# Binding an arginine-rich face of an RNA polymerase beta subunit

An arginine-rich surface poses two chemical problems at once. Each side chain ends in a positive charge that needs water or a polar partner, yet its long stalk can pack like a hydrocarbon. At this site, such residues lay beside a nonpolar patch of beta strand, so a binder had to accommodate charge, greasy surface and exposed backbone together.

The target was DNA-directed RNA polymerase subunit beta from Nocardia panacis, possibly just one domain of it, and the binder was a helical miniprotein of 91 residues.

Target sequence: METKADPADTSEARYTHYRNVFGLPATLDFGTGRITVRTSPSLGAVVMPADLGEWVRAHLTRASGGCPPIMCDPVSGRWTALVCPDTGRPDRDLYRKLGRLGVALIGVGLDVDLPTPALAGVEHRGWVVEPCEDAALPPWVVVSAAIGACVVRMALDA

Starting design: MSREEKILERRLKILDDFERKVKAWFKENGYEDDEKIYEDLEELRESLEEAIEKNSEKAFIKAFDTFFDKNPDLDYPIYELFSIFFYQVFQ

All structures here were modelled, and every verdict on binding is a prediction from those models, not a measurement.

In the starting model, the binder's third helix formed salt bridges from E57 to target R78, from D65 to target R96 and R100, and from D69 to target R96. Binder I61 and F68 packed on target R100 and R96, respectively. The fourth helix ran from the target's R89 loop, past its Y95 helix, to the strands carrying V47, L105, I106 and L110. Each trial altered the working design, which was initially this starting sequence.

## The fourth helix and the target's strands

In trial 1, Q88R was predicted to leave binding about the same. Binder Q88, on the fourth helix, had only grazed target L110, and arginine found no lasting partner. The salt bridge from binder D75 to target R89 and the packing of binder Y76 on target P90 also disappeared, apparently at little cost. The replacement was not kept.

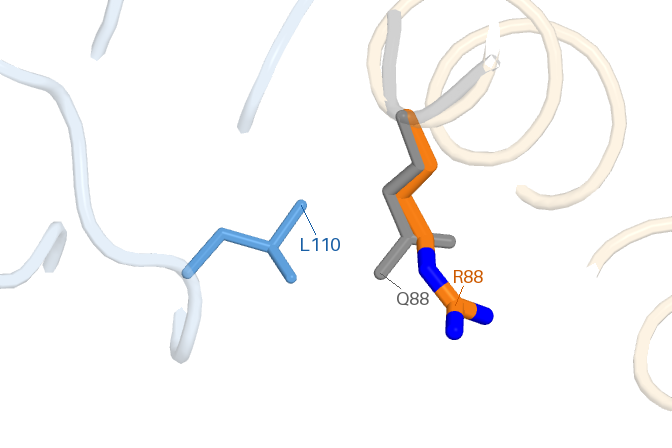
Q88R near target L110, with the old side chain in gray, the new one in orange and target residues in blue. In every panel, a dashed line is a polar contact in that particular model; the text counts only contacts that most of the models share.

Trial 2 combined S83W/I84M and was expected to give a much weaker binder. Binder S83 had rested on target A104 and L105, and I84 on target L110, but the variant could not be placed reliably. Tryptophan may have been too bulky for a spot that held serine, although the flexible methionine could also have contributed.

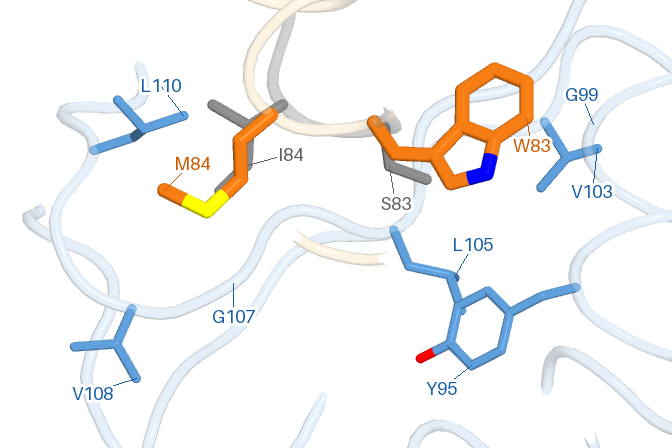
S83W/I84M with target Y95, V103, L105 and L110.

E57Y/F68Y/Y87I, in trial 3, was predicted to bind far worse. No dependable model of the complex emerged. The replacements removed the charge that paired with target R78, added a hydroxyl to the ring lying on target R96, and shortened the side chain covering target V47, I106 and L110. Any of these could have mattered.

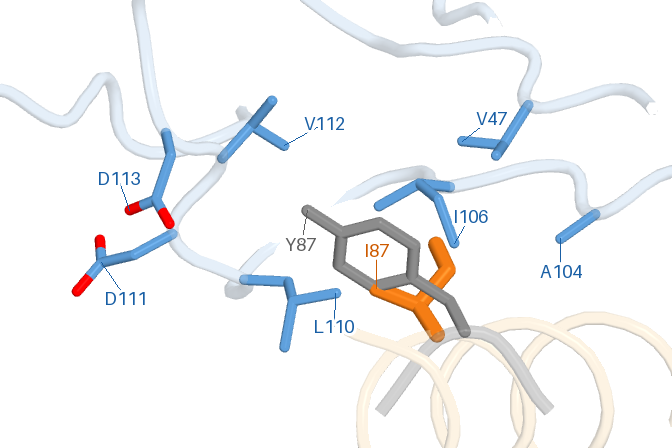
Y87I, laid onto the earlier design's pose, with target V47, I106 and L110.

Trial 4 made the single replacement S83T, which was expected to reduce affinity sharply. The binder no longer settled convincingly on the target. Threonine keeps serine's hydroxyl but adds a methyl group on the beta carbon. That branch may have crowded target A104 and L105 or strained the helix, a reminder that a conservative replacement can be disruptive at close quarters.

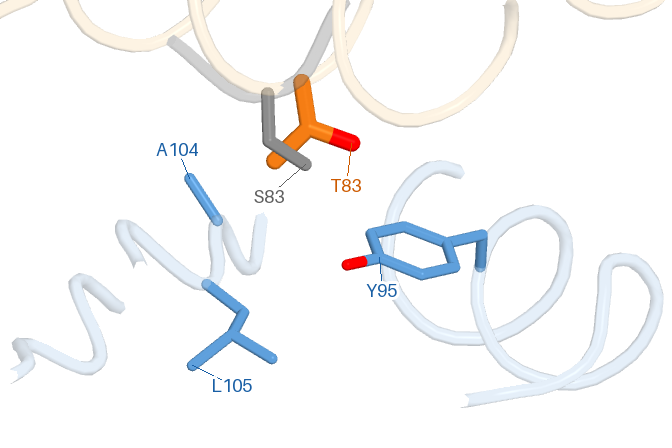
S83T with target Y95, A104 and L105.

For trial 5, E80S/Q91H, the prediction was a much weaker binder. Binder E80 had only skimmed target Y95, G107 and V108, while the terminal Q91 had brushed target S76, yet the variant's placement was uncertain. Such light contacts did not explain the result, though losing an acid near a positive surface may have played a part.

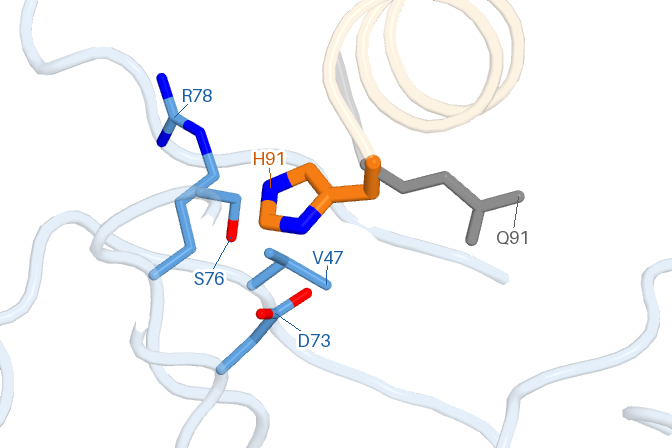
Q91H, laid onto the earlier design's pose, with target V47, S76 and R78.

## The target's R89 loop and Y95 helix

Trial 6 introduced P72D/Y79E/E80D and was predicted to bind far worse. Binder P72 and E80 had made only glancing contacts, but Y79 had packed against target R92, Y95 and R96. The variant yielded no trustworthy pose. Loss of the broad aromatic ring was a plausible cause, though not an isolated one, and adding negative charge near the arginines evidently did not compensate.

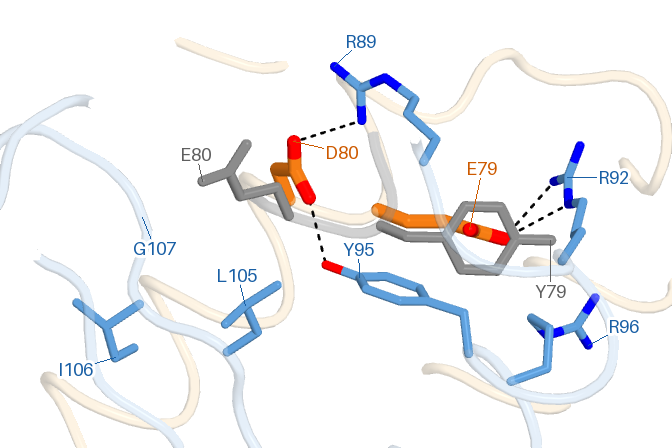
Y79E/E80D with target R89, R92, Y95 and R96.

With Y76P, trial 7 was expected to produce a much stronger binder. At the start of the fourth helix, tyrosine had packed on target R89, P90 and Y95, whereas proline merely brushed these and R92. Binder D75 lost its salt bridge to target R89, and binder S83 stopped packing on target A104 and L105, although it hydrogen-bonded to the L105 backbone in the new model.

The lost contacts could not explain the gain. Proline is well suited to a helix's first turn, and removing the large ring may have let the helix seat more comfortably. This variant became the working design.

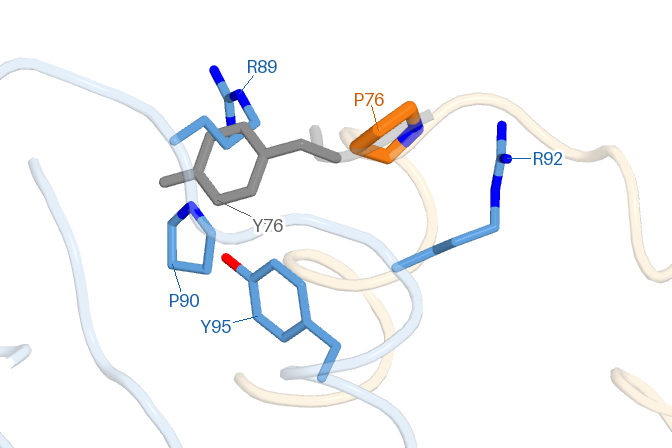
Y76P with target R89, P90, R92 and Y95.

Trial 8 placed proline further along the same helix, as Y87P, and was expected to reduce affinity greatly. Tyrosine had covered target V47 and I106, and without it no credible complex was modelled. Proline offers far less nonpolar surface, and late in a helix it also removes a backbone hydrogen-bond donor. Both effects probably counted.

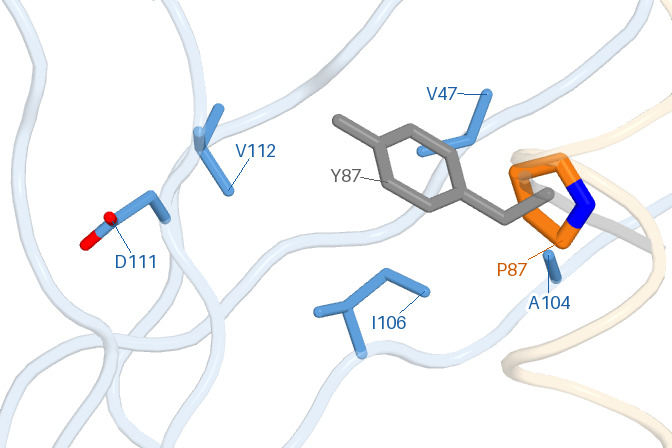
Y87P, laid onto the earlier design's pose, with target V47, A104 and I106.

## The L105 backbone and neighboring contacts

Trial 9, R45F/S83N, was predicted to bind about as well as the working design. Binder position 45, on the second helix, had no steady target contact with either residue. Asparagine at 83 retained the hydrogen bond to the target's L105 backbone and added packing on A104. Binder F68 gained a backbone hydrogen bond to target R96, while binder I84 lost its packing on target L110. These changes may have offset one another, and neither replacement was retained.

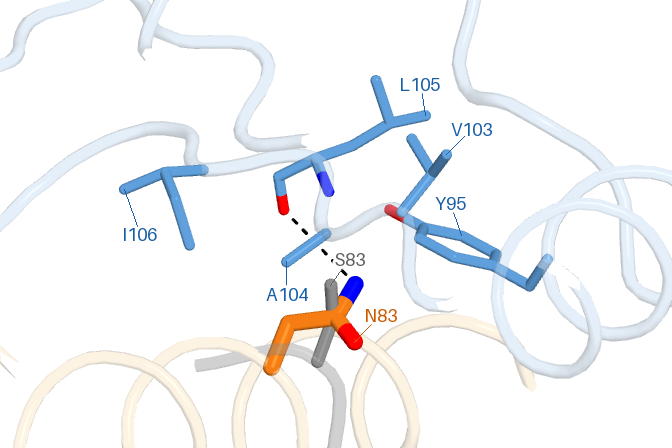
S83N with target Y95, A104, L105 and I106.

In trial 10, L48I/F68K/S83N was expected to be a much weaker binder. N83 made the same contacts as in the previous trial, and binder P76 gained packing on target Y95, so suspicion fell on the other replacements. Lysine at 68 still packed on target R96 but brought one positive charge beside another. L48I lay away from the interface, though it could have disturbed the binder's own packing.

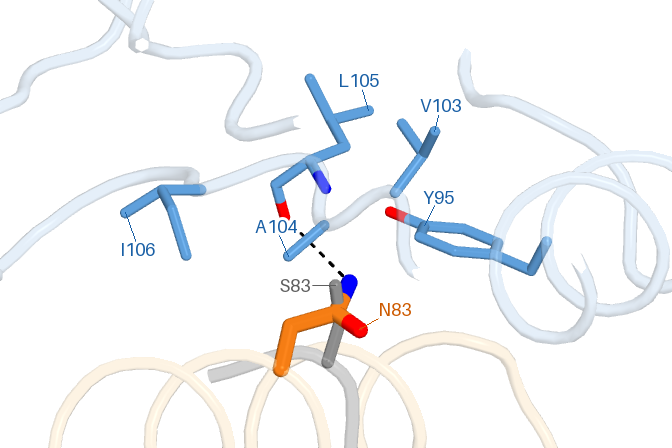
S83N with target Y95, V103, A104 and L105.

F68Y/P76D followed in trial 11 and was predicted to bind far worse. Tyrosine at 68 stayed on target R96, while binder D65 lost its packing on target R100. Aspartate at 76 made closer contacts than proline had, packing on target D91 and hydrogen-bonding to the R92 backbone. Repulsion between the aspartates may have outweighed that bond, but the added hydroxyl at 68 could not be ruled out.

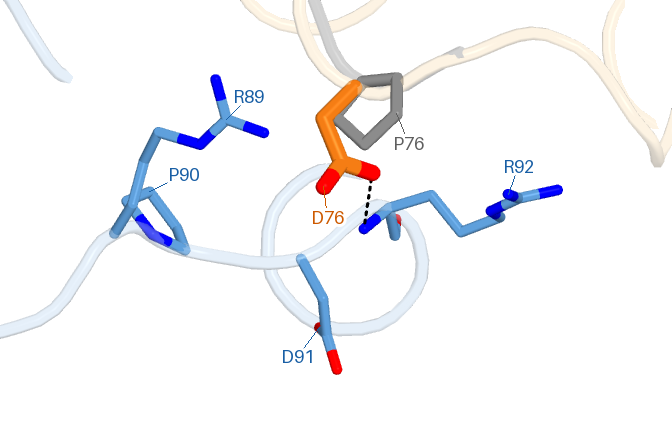
P76D with target R89, P90, D91 and R92.

Trial 12 brought together D75P/S83N/Q88L, which was expected to enhance affinity. N83 kept the hydrogen bond to the target's L105 backbone and packed on target Y95, A104 and L105. Proline at 75 only grazed target R92, as aspartate had, and leucine at 88 gave up glutamine's faint contact with target L110. Nearby, binder D73 gained a backbone hydrogen bond to target R92, and binder P77 packed on target R89.

A better-ordered loop and a snugger fit at 83 were both possible explanations, but no single replacement could be credited. All three entered the working design.

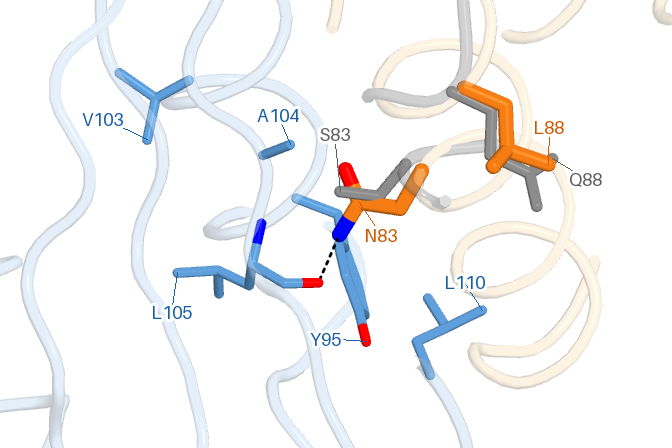
S83N/Q88L with target Y95, A104, L105 and L110.

## The fourth helix and the loop leading into it

Trial 13 repeated Y87P in this new background, and the variant was predicted to bind far worse. Tyrosine had still been lying on target V47 and I106, and its replacement again left the pose unresolved. The intervening changes apparently could not make up for a missing ring or a disrupted helix.

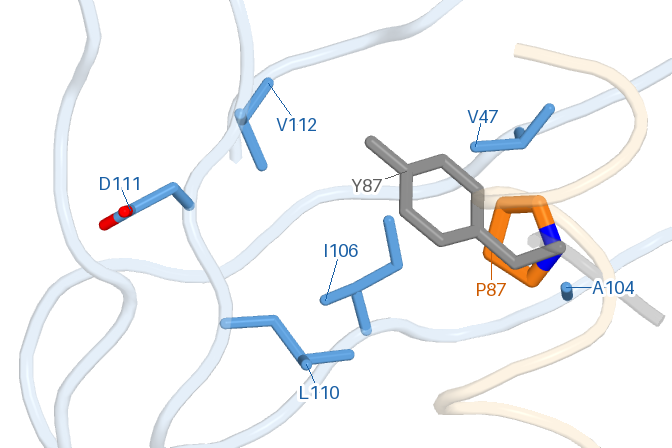
Y87P with target V47, I106, L110 and V112.

R11K/F82L/F90K, in trial 14, was expected to be a weaker binder. Binder positions 11 and 82 had no steady target contacts before or after, and position 90 remained in light contact with target S76 and R78. Binder E80 gained a hydrogen bond to target Y95, but D65 lost a backbone hydrogen bond to target R96 and P77 came off target R89. Lysine near target R78 may have been repelled, or the smaller residue at 82 may have loosened the binder's fold.

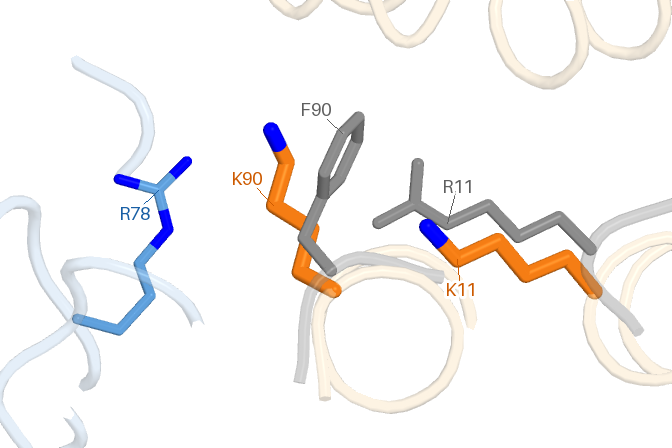
R11K/F90K with target R78.

Trial 15 tested P72M, with no appreciable change expected in affinity. In the loop before the fourth helix, proline had barely reached target R92. The methionine variant made a backbone hydrogen bond to that residue, but binder P77 lost its packing on target R89. The exchange appeared roughly even, and the working design kept its proline.

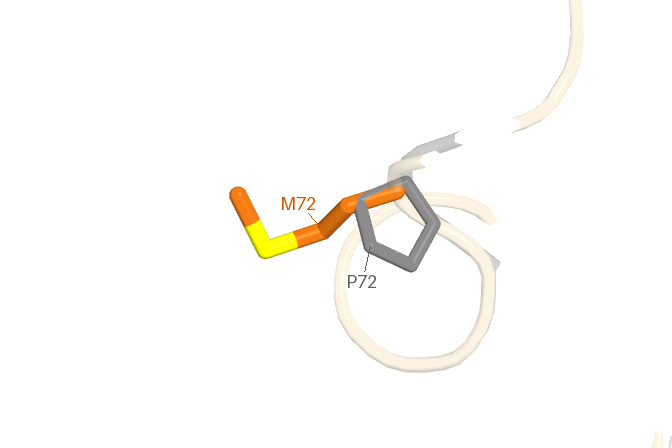
P72M, with no target residue near enough to be drawn.

In trial 16, Y79F/N83P/F90I was expected to reduce affinity substantially. Phenylalanine at 79 preserved the packing on target R92, Y95 and R96, and isoleucine at 90 gained packing on target R78. Proline at 83 still touched target Y95 and A104 but lost both the packing and the hydrogen bond with L105. Binder P77 and I84 also came away from target R89 and L110, respectively. N83P was the likeliest cause, since proline cannot donate that bond and tends to kink a helix, though it was not tested alone.

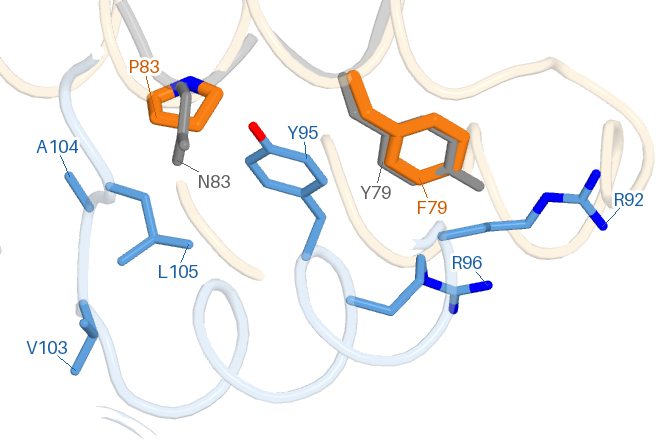
Y79F/N83P with target R92, Y95, R96, A104 and L105.

Trial 17 combined P75D/P76L and was predicted to bind better. The restored aspartate at 75 made only slight contact with target R92, much like proline. At 76, proline had by now been packing on target R89 and R92, and leucine extended that contact to D91 and Y95. Binder P77 lost its packing on target R89, and N83 its packing on target L105, although the backbone hydrogen bond survived.

Leucine may have filled the space without tyrosine's rigid bulk or aspartate's charge, but its effect could not be separated from that of P75D. Both were carried into the working design.

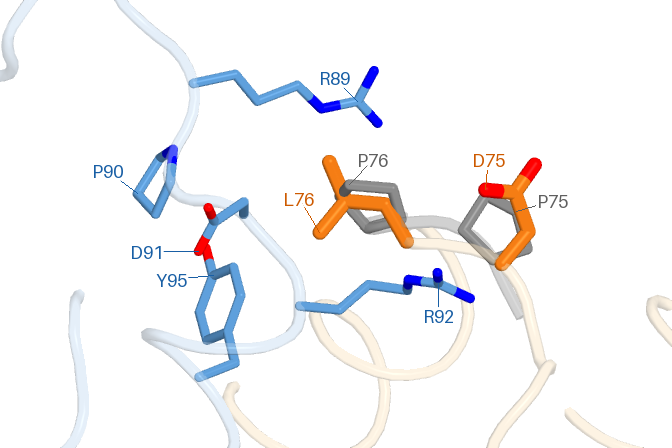
P75D/P76L with target R89, D91, R92 and Y95.

For trial 18, E57Q/N83K, the expected result was a much weaker binder. Glutamine removed the charge behind the salt bridge to target R78. Lysine put a long, positive side chain where asparagine had packed on target Y95 and bonded to the L105 backbone. The variant had no reliable placement, and either replacement could have been responsible.

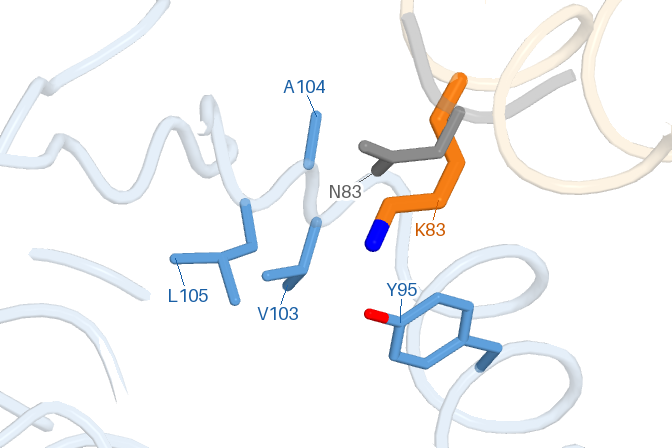
N83K with target Y95, V103, A104 and L105.

## The interface as a whole

The best design overall came from trial 17. It differed from the start by Y76L/S83N/Q88L, had a confidently modelled interface, and was predicted to bind far better.

Final design: MSREEKILERRLKILDDFERKVKAWFKENGYEDDEKIYEDLEELRESLEEAIEKNSEKAFIKAFDTFFDKNPDLDLPIYELFNIFFYLVFQ

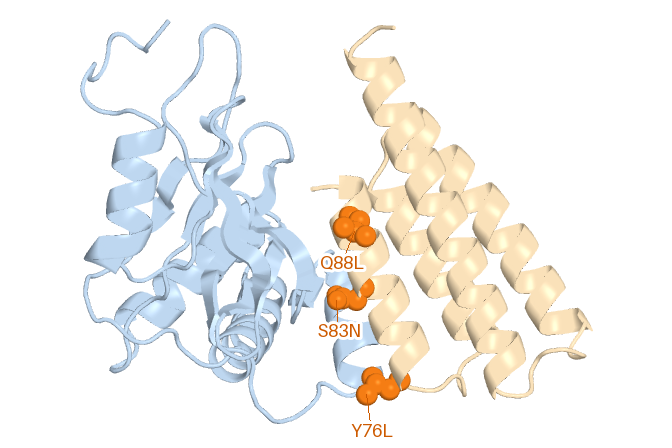
The whole final complex, with the target in pale blue, the binder in pale orange and side chains that differ from the start as orange spheres.

The predictions favored a binder that met the target's arginines with both acids and nonpolar surface. In the final model, binder E57 paired with target R78, D65 with R96 and R100, D69 with R96, and E80 with R89. Binder I61, F68 and F86 packed on target R100, R96 and R78, respectively, while the L74 backbone bonded to target R92. Several of these positions were never varied, so their support came from the models alone.

Along the fourth helix, the predictions favored leucine or proline over tyrosine at 76, and designs that kept an aromatic ring at 79 against the target's helix. Position 83 suited a compact hydrogen-bond donor without a beta branch, serine or asparagine, facing the target's L105 backbone. Binder I84 and Y87 covered the nonpolar strands, with Y87 also bonding to the target's D111 backbone. Positions 72 and 88 appeared more tolerant.

The clearest replacements to avoid were threonine at 83 and proline at 87. Combined trials also argued, less directly, against bulky residues or proline at 83, acids at 76 or 79, loss of the acid at 57, and lysine near the target's arginines.